# Edits to a minibinder for L-threonylcarbamoyladenylate synthase

The target was L-threonylcarbamoyladenylate synthase from Mycoplasmatota.

Target sequence: MINWEKLWLVETDTVCGIGCFFNDCNLDDLYAAKNRNKEKKIMILVGSIQQAESFKQWNKQASKWAKINWPGAHSIIVNNQGFRMPNSEKLCNFLLKNGPMYLTSANISGEPTLSLKQAKKVFKNISNFVKIEPENITNNPSSIYDLNKKIFYR

Starting binder: METAIRNYPKHRDELAERLRSEGASREEIRAALREFKRDYRDILEAVLRQRFPKDQAEIEEVLRRL

This is the structural model for those sequences.
Amino acid sequence: MINWEKLWLVETDTVCGIGCFFNDCNLDDLYAAKNRNKEKKIMILVGSIQQAESFKQWNKQASKWAKINWPGAHSIIVNNQGFRMPNSEKLCNFLLKNGPMYLTSANISGEPTLSLKQAKKVFKNISNFVKIEPENITNNPSSIYDLNKKIFYR
Amino acid sequence: METAIRNYPKHRDELAERLRSEGASREEIRAALREFKRDYRDILEAVLRQRFPKDQAEIEEVLRRL
């Protein structure tokens, strides 16, 4: 049984996301809502580099990389966990106030990405929403760099 | 590359404000900002060379804009 009340639909500077707060959710609910393979990890969005620095996976090299690329449409994987600080002051402030958030694209796995308006129609049981500055939305996914392997996945 | 140019003054200014709020002197802040700029340029160059290893002229142009 999915606990829908801790799930959020969130506009981002890239694509619209579905997620839950790192410290206040059961990831099984997110995986089930999206019909996502549990072997696929989910990015953690942070509102600042300092917020990312609190994670056990994080290291100094990641912080140096982040000062170049964040805020921005550039995700980093550090010790098998993905992180991103979005290019949206509203979203970053939301994350600083409420904590970091697991977030993945707001679509059923294998299907095209959705706008917030479309995502509300697909995920009807979710009543928590974040809207951001419309001029910051690109509708293009972030790049992904793996710090440990030193490769770009996209 | 535009992300890095945009982000430099943002992080520079945040560092300066944090140090000022912690009571750092003007000289301490100035020294910290020089070190920040040097470190930022070195890291950006390494990132650009990793991603664009054969584009030396473009890398130098981006670094010049800092």

All structures and outcomes described here were computed from models of the binding interface, and none was measured.

## Step 1: I43->Y

The edit I43->Y gave what was expected to be a weaker binder than the starting design. From the binder's second helix, I43 had rested against K64 and I68 in a helix of the target. The tyrosine variant could not be placed with confidence, so its contacts were unknown. A long, rigid ring may have fitted poorly where a compact aliphatic group had sat.

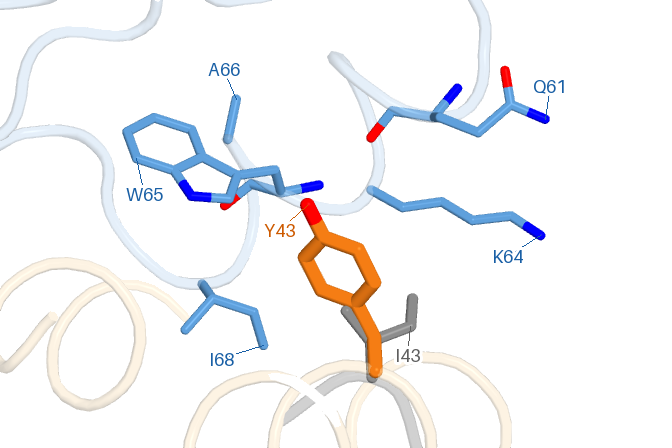
I43->Y is overlaid on the earlier pose near target K64, W65 and I68, with the old side chain gray, the new one orange and target residues blue. Throughout, dashed lines are the polar contacts of just the one model drawn; the description keeps to bonds found in a majority of the models.

## Step 2: R51->E

With R51->E, the binder was again expected to be weaker. R51, further along the second helix, had lain against F152 on a target strand, while the glutamate variant had no reliable pose. Arginine offers an aromatic ring a long chain and a flat, positive tip, and a shorter, negative side chain was plausibly a poorer partner.

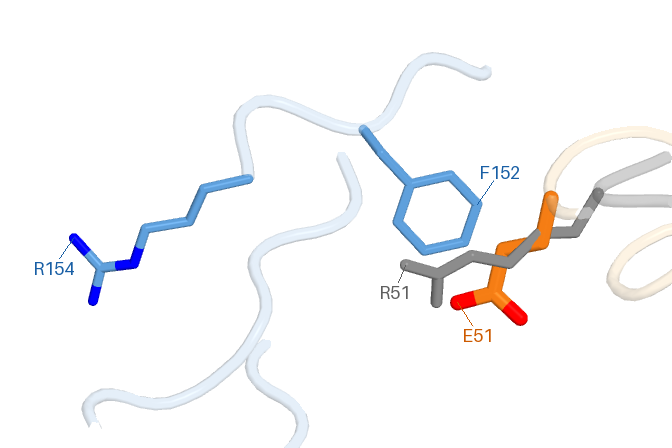
R51->E is shown with target F152 and R154.

## Step 3: Y40->F

Y40->F also produced a design expected to bind more weakly. In the second helix, Y40 had touched target I68 and formed a hydrogen bond to the backbone of target K67. Phenylalanine keeps the ring but lacks the hydroxyl, which suggested that this polar group mattered. The variant's position was too uncertain to show how, and the starting design remained the current lead.

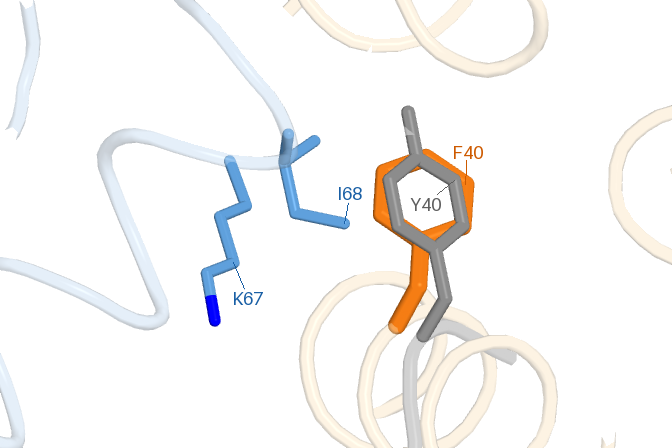
Y40->F is overlaid on the earlier pose beside target K67 and I68.

## Step 4: V47->L

After V47->L, the design was expected to be a much stronger binder, and it became the current lead. V47, on the second helix, had only grazed target W65, whereas leucine settled against both W65 and I68. Its extra carbon and longer reach probably filled a hydrophobic space that valine had left open. Leucine is also generally more comfortable in a helix.

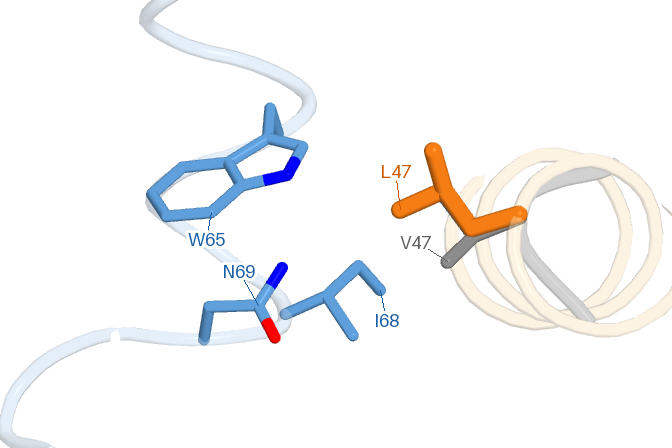
V47->L is shown with target W65, I68 and N69.

## Step 5: Y40->F

Repeated on the design carrying L47, Y40->F yielded a binder expected to be far weaker. Here Y40 had contacted target I68 without a steady hydrogen bond, yet removing its hydroxyl again left no trustworthy pose. The bond seen earlier therefore could not be the whole explanation for the preference for tyrosine.

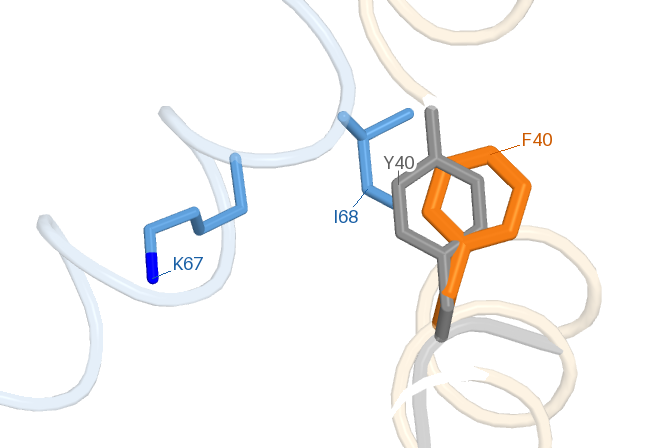
Y40->F is superimposed on the current lead's pose near target K67 and I68.

## Step 6: R51->I

A weaker binder was expected from R51->I, and the edit was dropped. Isoleucine touched target F152, just as arginine had, so simply reaching the ring was not enough. Together with the glutamate result, this suggested that arginine's length or positive charge was useful at this site.

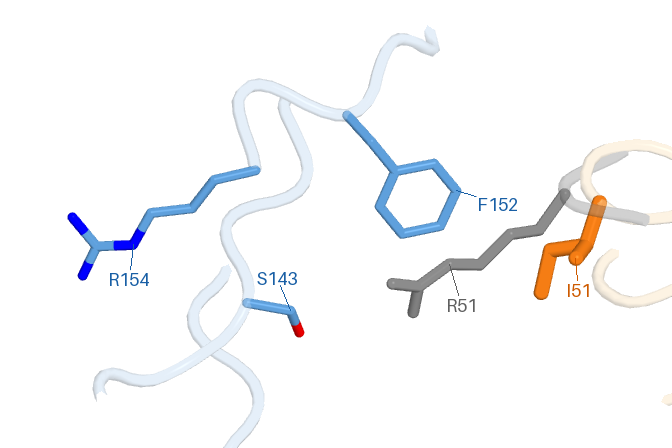
R51->I is shown with target S143, F152 and R154.

## Step 7: N7->P

The N7->P variant was expected to be a far weaker binder than the current lead. N7, in the first helix, had made hydrogen bonds to the backbone of target I68, W70 and P71, where the target's helix runs into a loop. No dependable pose emerged with proline. It has no side-chain amide to make such bonds and tends to disrupt a helix beyond the first turn, so either effect could have been responsible.

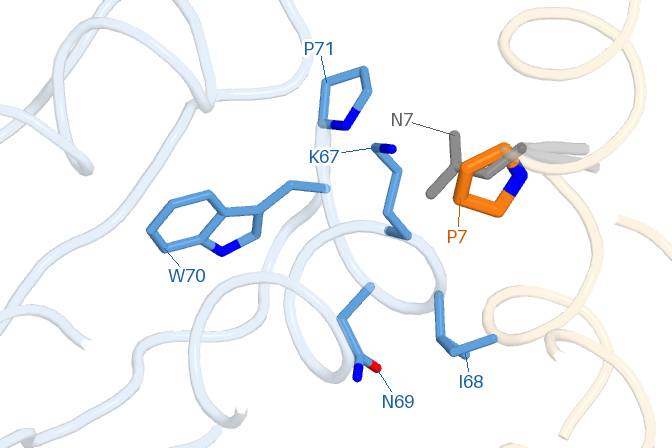
N7->P is overlaid on the earlier pose beside the target stretch from K67 to P71.

## Step 8: A4->P

A4->P gave a design expected to be a much stronger binder, which took over as the current lead. A4 had scarcely reached target I68, while the proline ring sat against it. This position lay near the start of the first helix, where proline is often tolerated, so the ring probably added nonpolar contact at little structural cost.

Other contacts changed too. Binder L47 gained contact with target Y145, and binder R51 formed a hydrogen bond to the backbone of target R154. Meanwhile, hydrogen bonds were lost from binder T3 to target H74, from H11 to the K67 backbone, and from Q50 to Y145. The predicted gain may thus have reflected a wider adjustment of the interface.

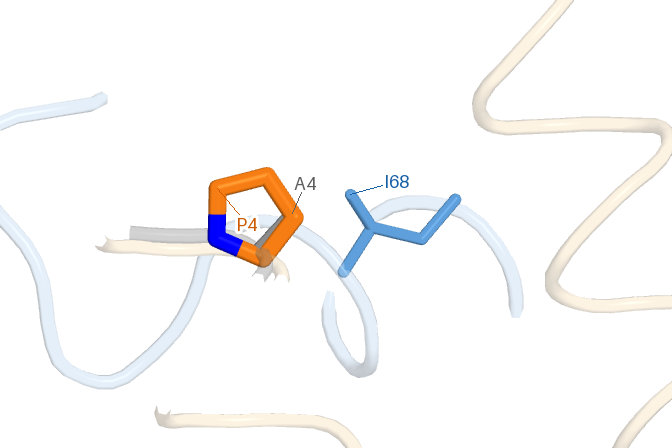
A4->P is shown beside target I68.

## Step 9: I43->D

With I43->D, the expectation was a far weaker binder. Aspartate made no lasting contact with the target where isoleucine had met K64 and I68, and the binder shifted position. Binder L47 lost target Y145, while binder Q50 lost both its contact with F152 and its hydrogen bond to the K150 backbone. A short, charged group apparently could not replace the nonpolar packing, even though lysine offered a possible partner.

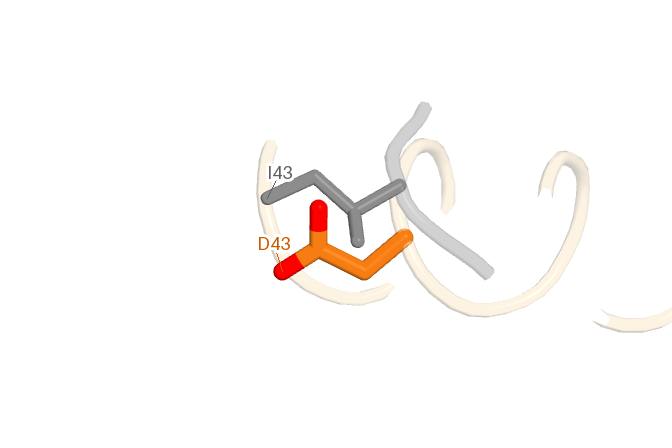
I43->D is shown with the previous binder superimposed on the new pose and no target residue close enough to draw.

## Step 10: K37->R

K37->R was expected to make the binder stronger, and it was carried forward into the current lead alongside P4 and L47. Neither lysine nor arginine at this second-helix position touched the target consistently, and both carry a positive charge. The contacts did not explain the improvement.

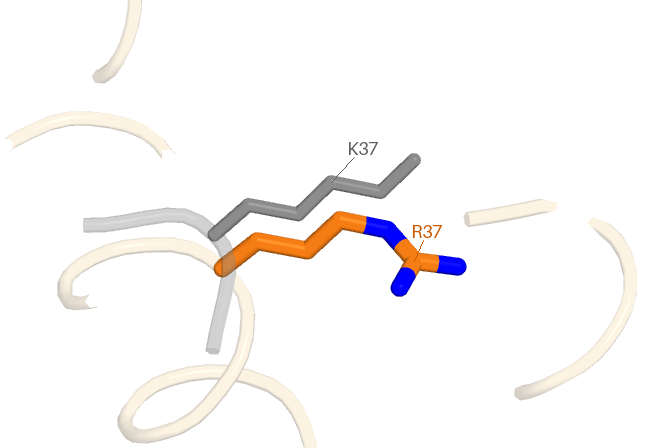
K37->R is shown with no target residue near enough to appear.

## Step 11: Q50->L

The Q50->L variant was expected to be about as strong a binder as the current lead, and it was not adopted. Q50, in the second helix, had lain against target F152 and formed a hydrogen bond to the backbone of target K150. Leucine kept the F152 contact without the bond. Either that bond contributed little or a more hydrophobic contact made up for it.

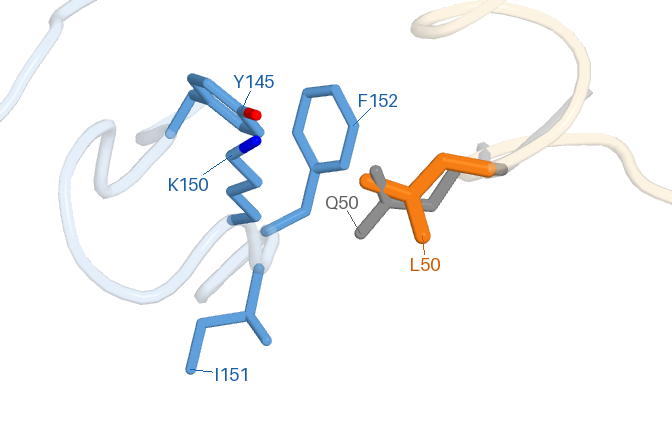
Q50->L is shown with target Y145, K150, I151 and F152.

## Step 12: I43->M

I43->M resulted in a binder expected to be much weaker. Methionine touched target K64 and I68, as isoleucine had, and binder Q50 even regained a hydrogen bond to target Y145. These contacts did not account for the loss. One possibility was that the site preferred isoleucine's compact, branched shape to a longer, flexible chain, making hydrophobicity alone insufficient.

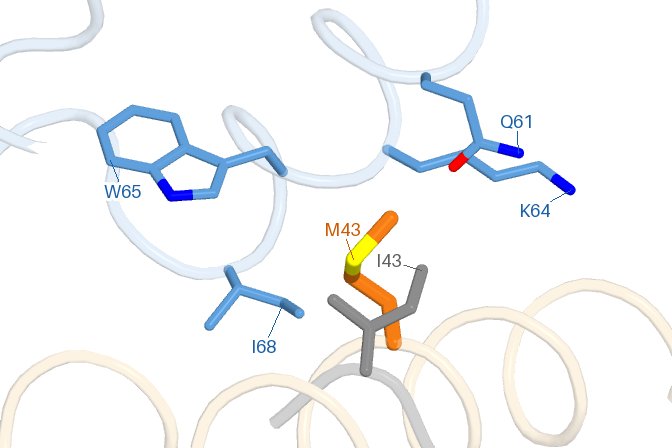
I43->M is shown with target Q61, K64, W65 and I68.

## Step 13: Q56->H

For Q56->H, the binder was expected to be neither appreciably stronger nor weaker, and the current lead stayed in place. Position 56 lay in the third helix, where neither glutamine nor histidine made steady contact with the target. Exchanging polar residues away from the interface plausibly left recognition undisturbed.

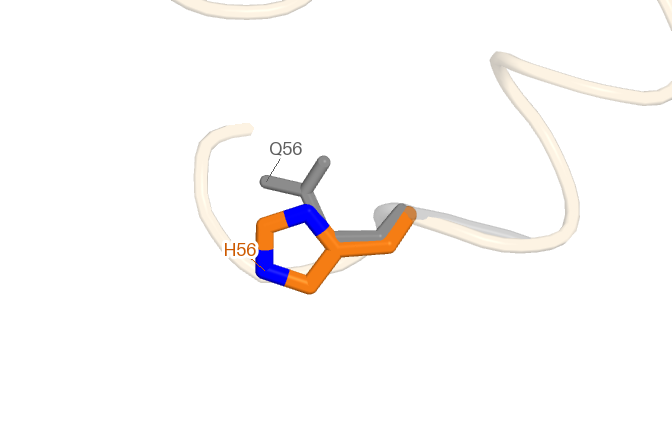
Q56->H is shown with no target residue within drawing range.

## Step 14: Y40->F

Applied to the design carrying P4, R37 and L47, Y40->F was expected to give a far weaker binder. Tyrosine had still rested on target I68, and the phenylalanine variant once more could not be positioned reliably. The preference for the hydroxyl thus persisted across different backgrounds, although its structural basis remained unclear.

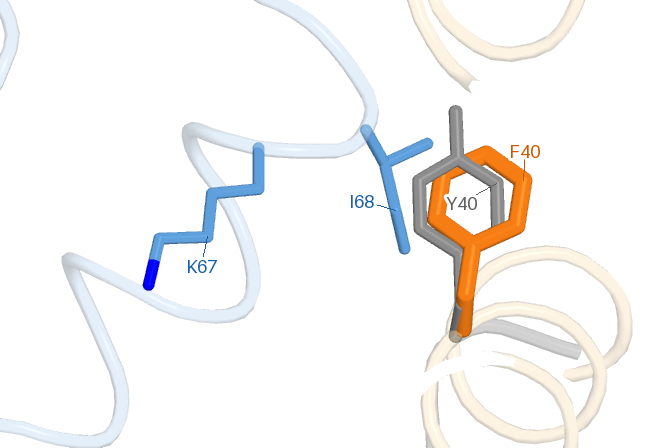
Y40->F is laid onto the current lead's pose next to target K67 and I68.

## Step 15: L44->F

A much weaker binder was expected after L44->F, so leucine was retained. L44 had met target I68 from the second helix, and the variant's placement was uncertain. With binder P4, Y40 and I43 also gathered around I68, there may have been too little room for a broad aromatic ring.

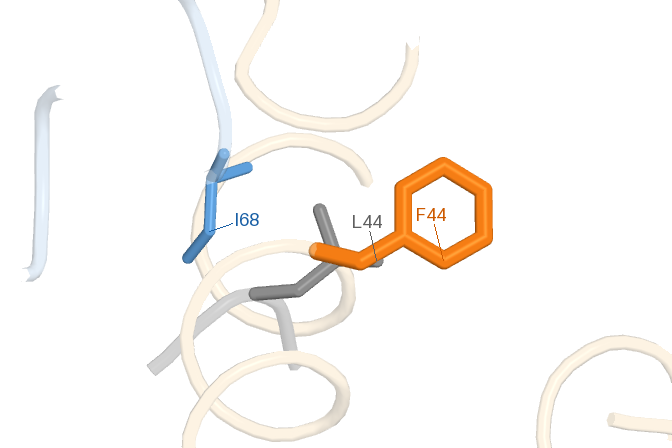
L44->F is overlaid on the earlier pose beside target I68.

## Step 16: I43->W

I43->W led to a design expected to bind far more weakly. Isoleucine had fitted against target K64 and I68, but the tryptophan variant found no convincing pose, perhaps because of its bulk. Tyrosine, aspartate, methionine and tryptophan had all fared worse than isoleucine, pointing to a site selective for both shape and nonpolar character.

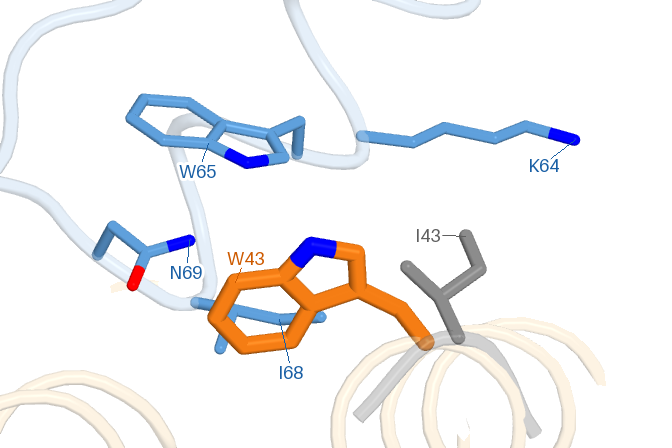
I43->W is overlaid on the earlier pose near target K64, W65, I68 and N69.

## The final design and what the target favors

The best design combined A4->P, K37->R and V47->L. Its interface was modelled with confidence, and it was expected to be a much stronger binder than the starting design.

Final binder: METPIRNYPKHRDELAERLRSEGASREEIRAALREFRRDYRDILEALLRQRFPKDQAEIEEVLRRL

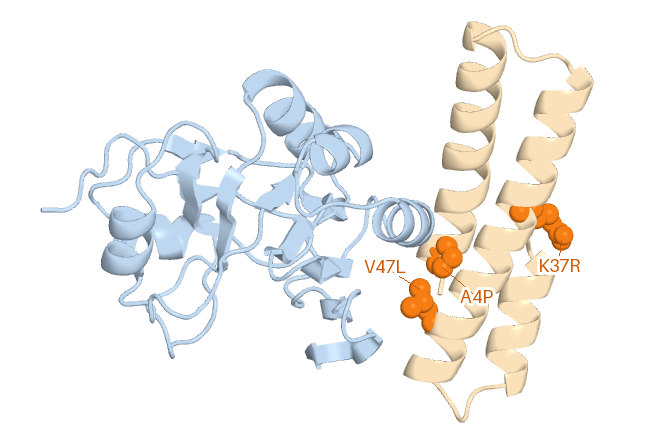
The final complex is shown with the target pale blue, the binder pale orange and the side chains that differ from the start as orange spheres.

The predictions favored closely fitted nonpolar packing on the target helix bearing K64, W65 and I68. Binder P4, Y40, I43 and L44 surrounded I68, while L47 reached W65 and the strand residue Y145. The largest predicted gains came from modestly enlarging side chains that had only brushed the target, at positions 4 and 47. Positions already in contact preferred what they had: tyrosine at 40, isoleucine at 43 and leucine at 44.

Polar contacts flanked this patch. Binder N7 bonded to the target backbone at I68, W70 and P71, supported by R6 and H11, and binder D39 formed a salt bridge with target K64, although only N7 among these was varied. At target F152, the predictions favored arginine at binder position 51, which also bonded to the R154 backbone, and accepted glutamine or leucine at 50. Away from the interface, they preferred arginine at 37 for no evident reason and tolerated histidine at 56.

The changes to avoid, according to the predictions, were aromatic, acidic or long flexible side chains at 43, phenylalanine at 40 or 44, glutamate or isoleucine at 51, and proline in place of the hydrogen-bonding asparagine at 7.